# Designing a minibinder for an N-acetyltransferase domain-containing protein

Target sequence: MTELRTDRLTLRRWRDADLEPWAAMNADPEVREHLGDPLTREQSDASVARFQAEFDRRGYGWWAVEVQATGEFIGFAGLDEVDDGMPFTGVEIGWRLARPAWGQGYATEAALAVLAHGFDTLELAEILAVTTAANLRSQAVMRRIGMTRDPAEDFDDPAAPEGPLRPNVLFRIARGARG

Starting binder sequence: NEAEEEFLQTVFAMIDALQEFLAEYKHNPDVDPRVIALARARLRFLLRILGNFSGGSKSGVREVLDARRAKRRF

A model of the two together, with the target as the first chain:
Amino acid sequence: MTELRTDRLTLRRWRDADLEPWAAMNADPEVREHLGDPLTREQSDASVARFQAEFDRRGYGWWAVEVQATGEFIGFAGLDEVDDGMPFTGVEIGWRLARPAWGQGYATEAALAVLAHGFDTLELAEILAVTTAANLRSQAVMRRIGMTRDPAEDFDDPAAPEGPLRPNVLFRIARGARG
Amino acid sequence: NEAEEEFLQTVFAMIDALQEFLAEYKHNPDVDPRVIALARARLRFLLRILGNFSGGSKSGVREVLDARRAKRRF
């Protein structure tokens, strides 16, 4: 169905074979450092069912990310509506990759393809990104793909307990602003 | 304790009701946008209440908050 392709990556619908490596990512406390407690296998499988249902309903969502040269699943990238509990609305971009896949420019590469899809195919006027203030790695990717932060829009995640997950930052990019 | 758990179950039910309302009506042009804005503000307030309890609570609060964050964090 709808796939996005880059020089090295395919962003595709999820497959049964993705469930085990996805569950391994979700069970790893280091992968979930900024996300909360690790997931059980059942919770991990349920998230994939949810991602697929959103794709069926909206035509966009979190794509499974595969390295073309090896066929390896390395995580997800995509778009979702901003959660209704946030102090802003819109469509957000996100990604999460397995630790062995970090440091190779994959998040940036996937995110650029997702932005192009959001602007060119879905005709979105703007795309948002949200992460904790402590997640400097994701913020660096946001800057590399052309997103900007206004410090006046820093916010506390209403669903986060007191601690490092509560302070968050908001990045934005408008269609046509990608240089 | 049991009283705190009953209160938290009430908050969970309110969160669920607001989420269902917003899922159905937030894009409906016939609904007054002020009603949508109020529902969103109340949802944020209730989530903040849960966030303040989650520092020490085990009564499902962490699960609700984690489920909401699971698809947004990088």
């Amino acid at each position: 169905m709808t796939e996005l392709r880059t020089d090295r990556l395919t962003l595709r619908r999820w497959r049964d074979a993705d469930l085990e490596p996805w569950a391994a990512m979700n069970a790893d406390p280091e992968v979930r450092e900024h996300l909360g407690d690790p997931l059980t296998r059942e919770q991990s499988d349920a998230s994939v069912a949810r991602f697929q249902a959103e794709f069926d309903r909206r035509g966009y969502g979190w794509w499974a990310v595969e390295v073309q040269a090896t066929g390896e699943f390395i995580g997800f990238a995509g778009l979702d509506e901003v959660d209704d509990g946030m102090p802003f609305t819109g469509v957000e971009i996100g990604w999460r990759l397995a630790r062995p896949a970090w440091g190779q420019g994959y998040a940036t590469e996937a995110a650029l393809a997702v932005l192009a899809h959001g602007f060119d195919t879905l005709e979105l006027a703007e795309i948002l990104a949200v992460t904790t203030a402590a997640n400097l790695r994701s913020q660096a990717v946001m800057r590399r793909i052309g997103m900007t932060r206004d410090p006046a829009e820093d916010f506390d995640d209403p669903a986060a307990p007191e601690g490092p997950l509560r302070p968050n930052v908001l990045f934005r990019i408008a269609r046509g602003a990608r240089g | 304790n049991e009283a705190e758990e009953e209160f938290l179950q009430t908050v969970f039910a309110m969160i669920d009701a607001l989420q269902e309302f917003l899922a159905e009506y937030k894009h409906n042009p016939d609904v007054d946008p002020r009603v949508i804005a109020l529902a969103r503000a109340r949802l944020r307030f209730l989530l903040r209440i849960l966030g303040n309890f989650s520092g020490g609570s085990k009564s499902g609060v962490r699960e609700v908050l984690d489920a909401r964050r699971a698809k947004r964090r990088f």

All structures and binding outcomes here are computed predictions, not measurements.

## Variant 1: Arg44Tyr + Leu65Trp + Phe74Ser

What happens when binder helices 2 and 3 gain aromatic rings and the last residue loses its own?

Prediction: A large loss, so the starting binder remains the parent sequence. The edits replace side chains resting against target Gly85 to Pro87, Ala159, Gly94 and Trp95. No reliable binding arrangement emerges, leaving the new contacts unknown.

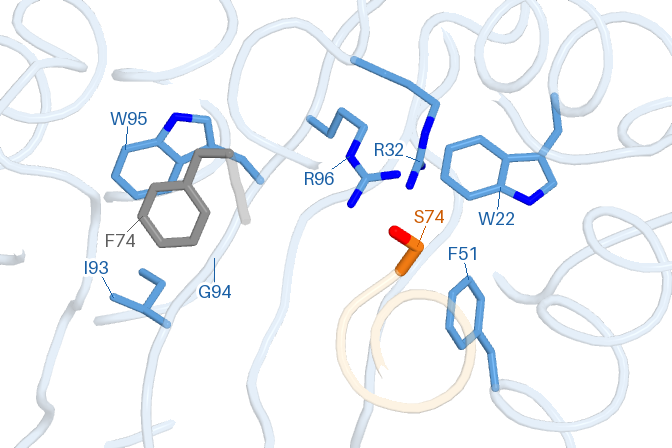
Phe74Ser overlaid on the parent's pose near target Gly94 and Trp95, with the old side chain gray, the new orange and target residues blue. The close-ups each come from a single predicted structure, whose polar contacts are dashed; a bond that most other predictions lack is treated as absent in the text.

## Variant 2: Arg62Lys + Arg73Gly + Phe74Asn

How does the binder fare with lysine in helix 3 and smaller residues in its tail?

Prediction: These edits are predicted to stabilize the complex and are carried forward. Lys62 forms a salt bridge with target Asp37, which arginine only grazed. Gly73 gives up a salt bridge to target Asp157 but gains a backbone hydrogen bond to Trp95. Asn74 trades ring packing for hydrogen bonds to target Ile93 and Thr131. A flexible, polar tail may suit this strand region.

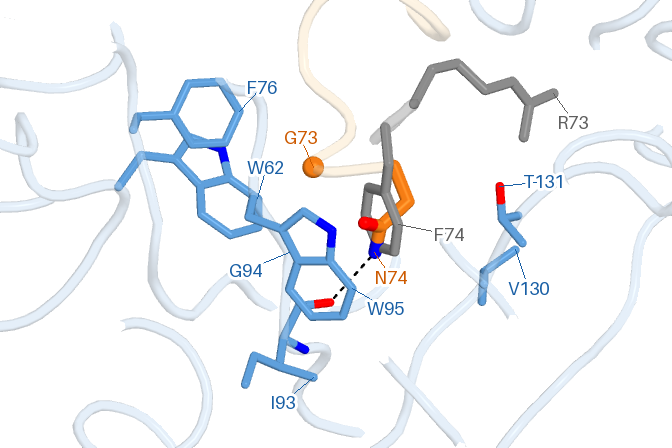
Phe74Asn + Arg73Gly beside target Ile93, Trp95 and Thr131.

## Variant 3: Leu22Phe + Leu43Lys + Leu65Gln + Arg68Glu

What follows from replacing a leucine in each helix and reversing the charge at binder position 68?

Prediction: Essentially no change, and the parent sequence stays. The edited positions lose their packing against target Asp84, Gly85 and Ala159 and their salt bridge to Asp83. The binder docks differently, so the even result does not show that those contacts are dispensable in the original arrangement.

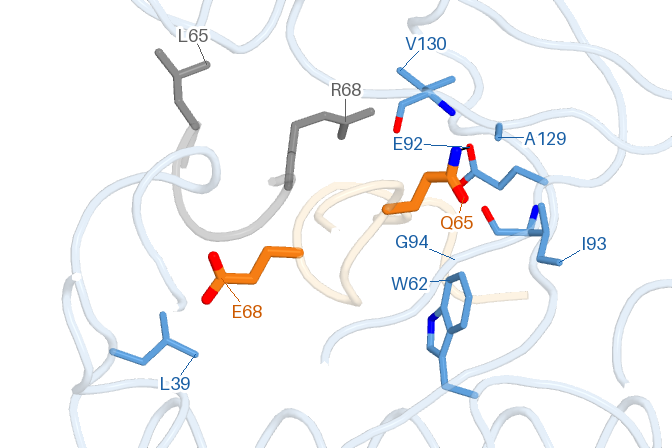
Arg68Glu + Leu65Gln with target Leu39, Trp62 and Glu92.

## Variant 4: Leu22Lys + Arg44Leu + Gly51Ile + Asn74Tyr

What if helix 1 gains a charge, helix 2 becomes more hydrophobic and the tail ends in tyrosine?

Prediction: The combination is predicted to destabilize the complex severely and is dropped. In the parent, Leu22 lies against target Asp84, while binder Arg44, Gly51 and Asn74 hydrogen-bond to target Met86, Arg166 and Ile93, respectively. The variant cannot be placed with confidence, and no single edit can be blamed.

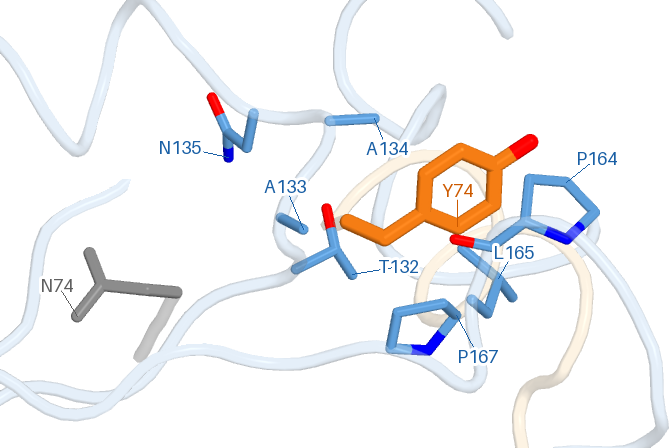
Asn74Tyr overlaid on the parent's pose near target Thr132, Asn135 and Leu165.

## Variant 5: Val35Asp + Gly51Ala

What do an aspartate and an extra methyl group do in helix 2?

Prediction: A large gain, making this the parent sequence. Binder position 35 has no lasting target contact before or after. Ala51 loses glycine's backbone hydrogen bond to target Arg166 and only skims that loop. Elsewhere, binder Arg48 and Arg69 gain packing against target Pro158 and Ala160, respectively. Alanine may steady the helix, but the contacts do not readily explain so large an effect.

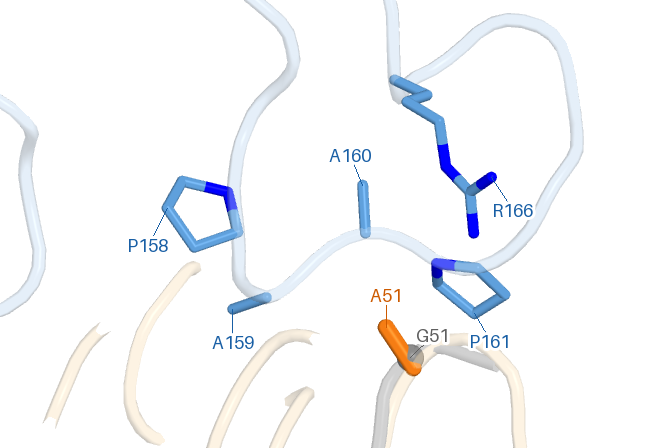
Gly51Ala beside target Pro158 to Pro161 and Arg166.

## Variant 6: Lys26Asn + Arg48Val + Ala70Gln

How does the binder respond to shedding positive charges in a loop and helix 2 while adding glutamine to helix 3?

Prediction: A heavy loss, leaving the parent sequence in place. Asn26 lacks lysine's salt bridges to target Glu81 and Asp84. Val48 loses arginine's hydrogen bonds along target Asp156 to Ala160 and, with the binder repositioned, merely brushes Arg144. Binder position 70 stays marginal. Losing polar anchors plausibly drives the move.

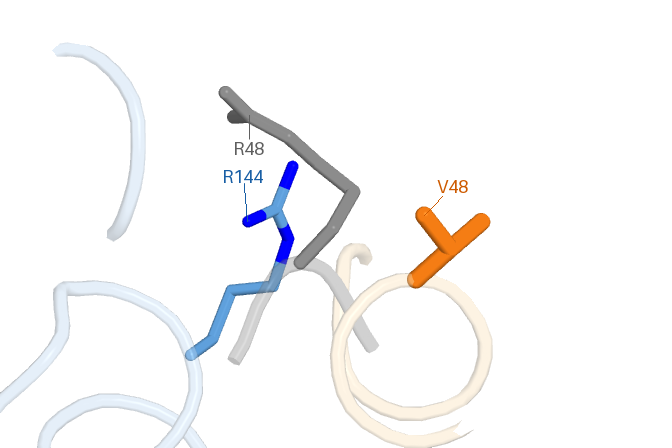
Arg48Val near target Arg144, with the parent binder overlaid on the new pose.

## Variant 7: Arg40Leu + Leu65Phe

What comes of leucine in helix 2 paired with phenylalanine in helix 3?

Prediction: The pair is predicted to destabilize the complex greatly and is not kept. Leu40 cannot reproduce arginine's salt bridge to target Asp84 and also loses contact with Thr89. The binder settles differently, with position 65 leaving target Ala159 and scarcely reaching Gln43. The missing charge pair is a possible cause.

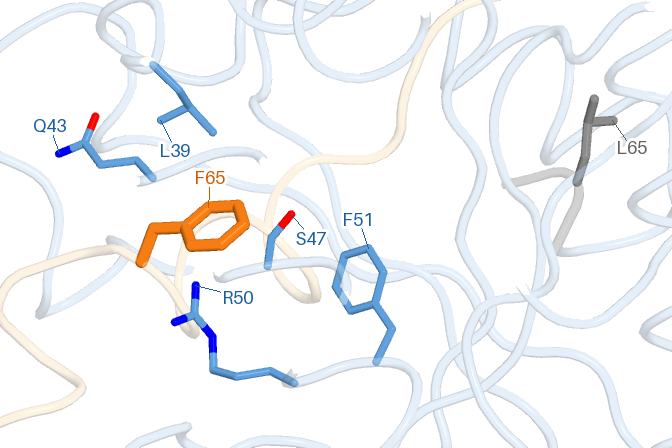
Leu65Phe near target Leu39 and Gln43, with the parent binder overlaid on the new pose.

## Variant 8: Arg48Tyr + Lys71His + Arg72Tyr

What happens when rings replace long, basic side chains in helices 2 and 3?

Prediction: A large loss, and the parent sequence stands. Tyr48 loses the hydrogen bonds around target Pro158, while His71, like lysine, makes only faint contact. Tyr72 exchanges a salt bridge with target Asp157 for a hydrogen bond to Arg50 and packing against Phe51 and Phe76. These new contacts apparently do not compensate.

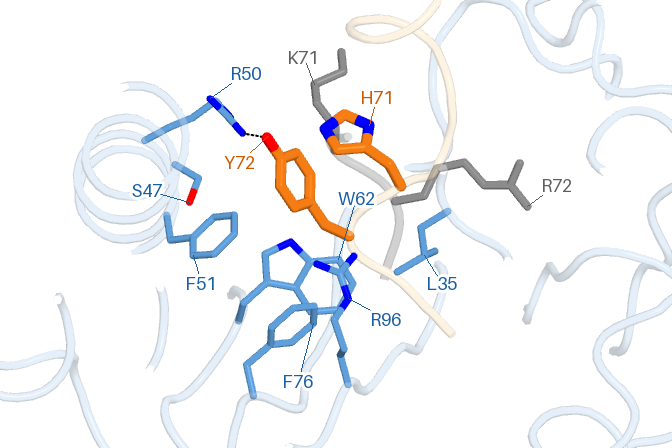
Arg72Tyr + Lys71His with target Arg50, Phe51 and Phe76.

## Variant 9: Leu47Phe + Gly73Ser

How does added bulk in helix 2 and the tail affect the complex?

Prediction: It is predicted to destabilize the complex, so neither edit is retained. Phe47 extends leucine's contact with target Pro158 to Gly85 and Ala159. Ser73 nestles against target Trp62, Phe76 and Gly94, which glycine only brushed. Binder Arg48 loses its packing against target Pro158, but the mostly richer contacts do not explain the loss.

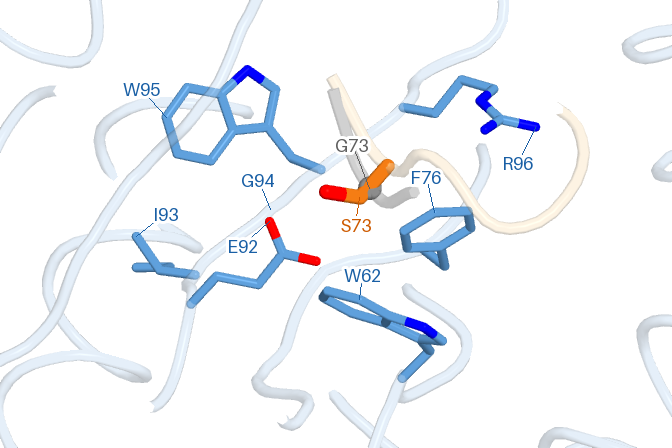
Gly73Ser beside target Trp62, Phe76 and Gly94.

## Variant 10: Leu65Tyr + Asn74Tyr

What do tyrosines in helix 3 and at the binder's tip bring?

Prediction: A loss, with the parent sequence unchanged. Tyr65 spreads from target Ala159 onto Ala160, Pro161 and Leu165, while binder Arg69 loses its hydrogen bond to that loop. Tyr74 gives up hydrogen bonds to target Ile93, Trp95 and Thr131, meeting Leu35, Glu92 and Arg96 instead. The lost polar contacts may outweigh the added packing.

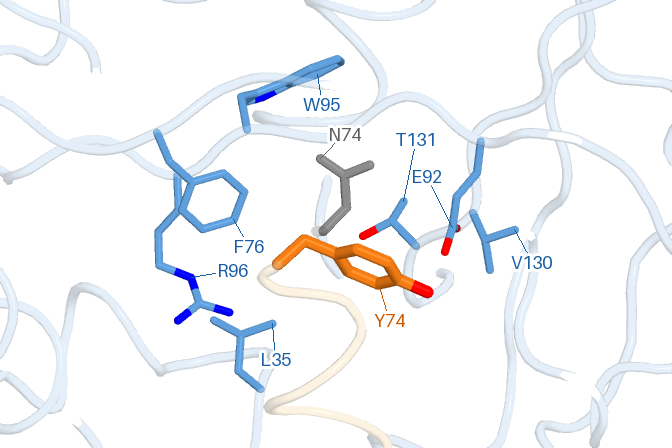
Asn74Tyr with target Leu35, Glu92 and Arg96.

## Variant 11: Leu47Phe + Asn74Phe

What if phenylalanine enters helix 2 and also returns to the tip?

Prediction: The complex is predicted to be strongly destabilized, and the variant is set aside. Phe47 again spans target Gly85, Pro158 and Ala159. Phe74 lies against target Gly94, Trp95 and Val130 but lacks asparagine's hydrogen-bonding amide. Both variants containing Phe47 lose ground, although neither isolates it.

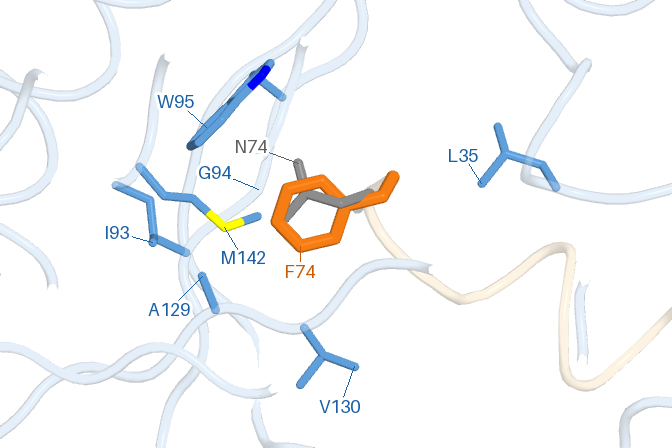
Asn74Phe among target Gly94, Trp95, Val130 and Met142.

## Variant 12: Leu22Met + Arg72Tyr

How does methionine in helix 1 combine with tyrosine at the end of helix 3?

Prediction: A steep loss, so the parent sequence continues. There, Leu22 touches target Asp84, and binder Arg72 pairs with target Asp157 and hydrogen-bonds to Asn168. The variant has no dependable placement. Removing arginine is the more drastic chemical change and echoes variant 8, making it the likelier cause.

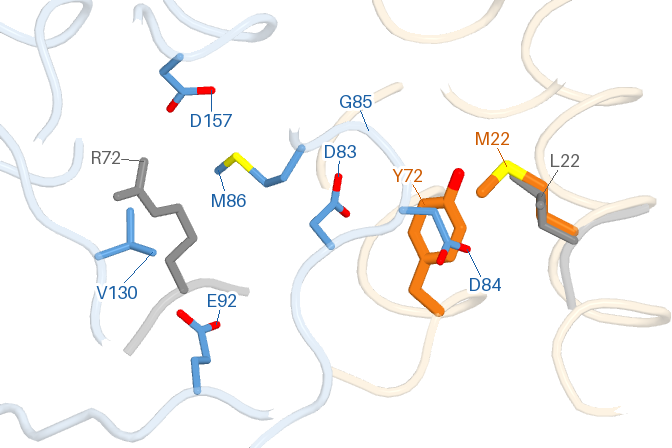
Arg72Tyr + Leu22Met overlaid on the parent's pose near target Asp84, Met86 and Asp157.

## Variant 13: Leu22Phe + Lys26Pro + Arg44Glu + Arg48His

What results from a ring in helix 1, proline in the following loop and less positive charge on helix 2?

Prediction: These edits are predicted to destabilize the complex sharply and are discarded. They remove side chains that pair with target Glu81 and Asp84 and hydrogen-bond to the backbone at Met86 and Asp157. The variant's position is uncertain, but a more negative binder probably suits these acidic loops poorly.

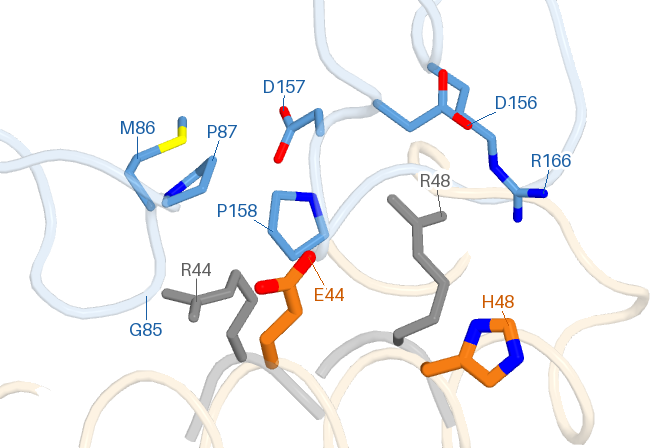
Arg44Glu + Arg48His overlaid on the parent's pose near target Met86, Asp157 and Pro158.

## Variant 14: Arg48Ile + Val64Tyr + Lys71Arg + Asn74Arg

What happens with isoleucine in helix 2, tyrosine in helix 3 and more arginine near the binder's end?

Prediction: A gain, and all four edits join the parent sequence. Ile48 keeps the packing against target Pro158, shedding both arginine's hydrogen bonds and its like-charge approach to target Arg166. Binder position 64 remains out of contact, while Arg71 now engages target Arg50. Arg74 exchanges asparagine's contacts for a salt bridge to target Glu92 and a backbone hydrogen bond to Arg96. Better charge matching may account for the gain.

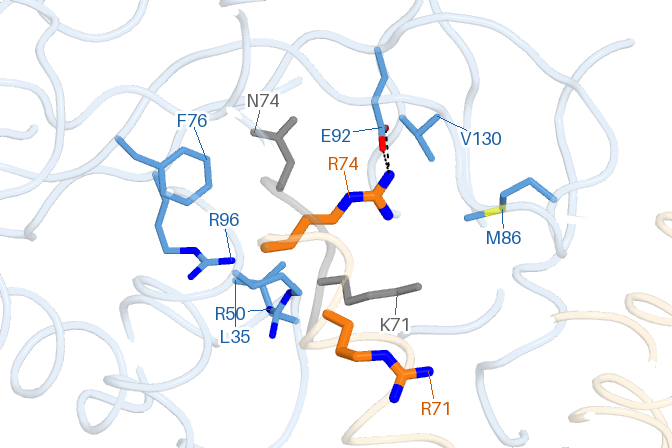
Asn74Arg + Lys71Arg near target Arg50, Glu92 and Arg96, with the parent binder overlaid on the new pose.

## Variant 15: Ile48Tyr + Ala51Tyr

How do tyrosines on neighboring turns of helix 2 fare?

Prediction: A major loss, and neither is adopted. Tyr48 only grazes target Pro158, where isoleucine packed. Tyr51 reaches target Pro161, Glu162 and Arg166, but binder Asn52 and Gly73 lose hydrogen bonds to target Arg166 and Arg96, respectively. The rings may be too bulky to seat the helix well.

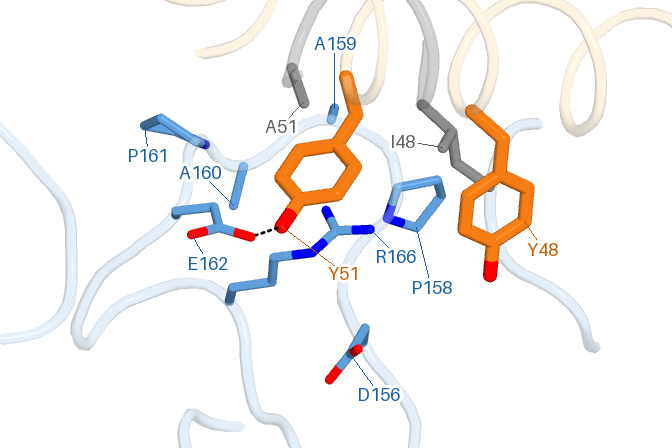
Ala51Tyr + Ile48Tyr beside target Pro158, Glu162 and Arg166.

## Variant 16: Ala37Glu + Lys62Leu

What follows when helix 2 gains a glutamate and helix 3 swaps lysine for leucine?

Prediction: This pair is predicted to stabilize the complex and is carried forward. Binder position 37 has no persistent target contact either way. Leu62 gives up the salt bridge to target Asp37 and rests against Pro161, joined by binder Leu65, which leaves target Ala159. A small hydrophobic patch over the proline ring is a plausible explanation.

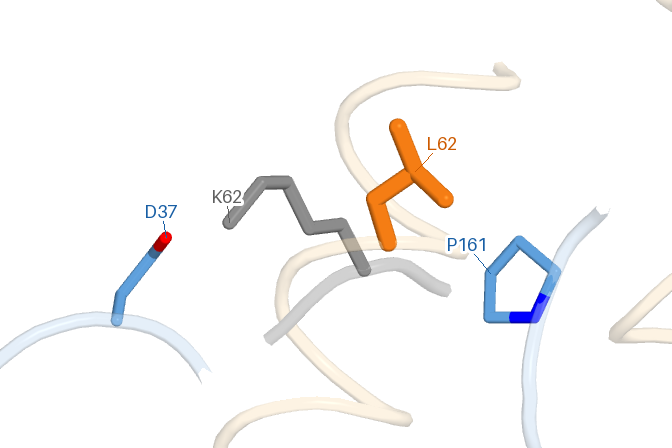
Lys62Leu with target Asp37 and Pro161.

## Variant 17: Leu22Lys + Arg40Gln + Arg44Tyr + Leu65Met

What if two helix 2 arginines become neutral residues while leucines in the other helices are replaced?

Prediction: A large loss, so the parent sequence is retained. Its Leu22 and Arg40 meet target Asp84, its Arg44 hydrogen-bonds to target Met86, and its Leu65 covers target Pro161. No trustworthy arrangement is found for the variant. The result fits the earlier losses whenever either arginine is replaced.

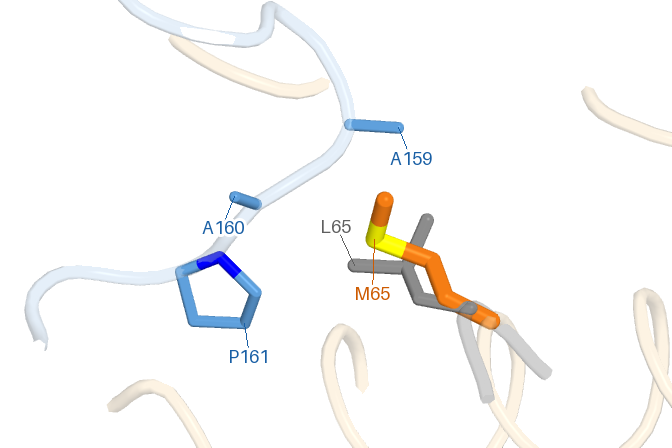
Leu65Met overlaid on the parent's pose near target Ala159 to Pro161.

## Variant 18: Ala51Val + Arg69Met + Ala70Glu + Arg71Asp

How does valine in helix 2 combine with turning a basic stretch of helix 3 acidic?

Prediction: The edits are predicted to destabilize the complex profoundly, and none is kept. In the parent, Ala51 and Arg69 contact target Ala159, and the binder backbone at 70 and 71 hydrogen-bonds to target Arg50. The new contacts cannot be assigned reliably, though repulsion from the target's acidic residues could contribute.

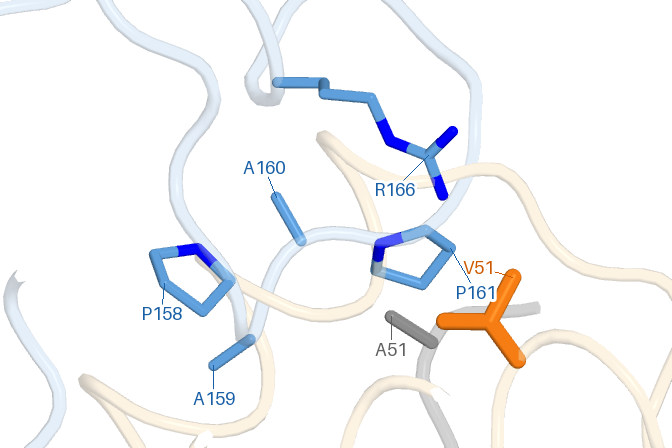
Ala51Val overlaid on the parent's pose near target Ala159 and Arg166.

## The final design and what this target wants

Variant 16 is the best design, accumulating the edits of variants 2, 5, 14 and 16. It shows a large predicted gain over the start and has a confidently modelled interface.

Final binder sequence: NEAEEEFLQTVFAMIDALQEFLAEYKHNPDVDPRDIELARARLRFLLIILANFSGGSKSGVLEYLDARRARRGR

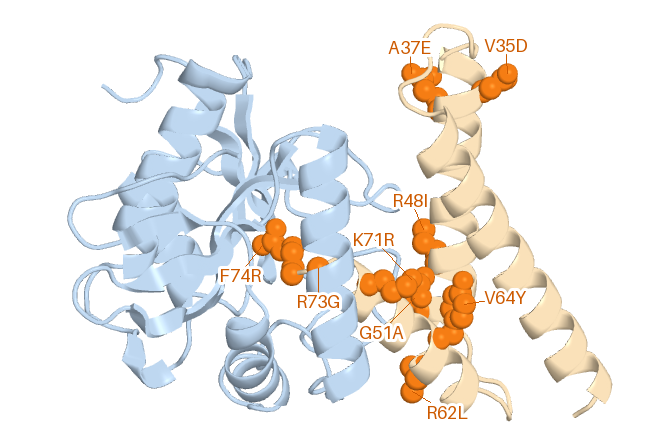
The final complex, with the target pale blue, the binder pale orange and side chains that differ from the start as orange spheres.

The predictions favor positive side chains facing the target's acidic residues. Binder Lys26 pairs with target Glu81 and Asp84, binder Arg40 with target Asp84, binder Arg68 and Arg72 with target Asp83, and binder Arg74 with target Glu92. Binder Arg44 and Arg69 hydrogen-bond to the backbones of target loops, while binder His27 and Asn52 add polar links to target Glu81 and Arg166.

Against the target's Pro158 to Pro161 loop, they favor aliphatic side chains: binder Leu47, Ile48, Leu62 and Leu65, with a small alanine at 51. Binder Leu22 and Leu43 provide similar packing around target Asp84.

They disfavor variants that remove the positive side chains at binder positions 26, 40, 44 or 72, make the end of helix 3 acidic, or introduce aromatic rings at 47, 48, 51, 65 or 74, even where a ring touches more of the target. Because every variant combines edits, these preferences are inferences from recurring patterns.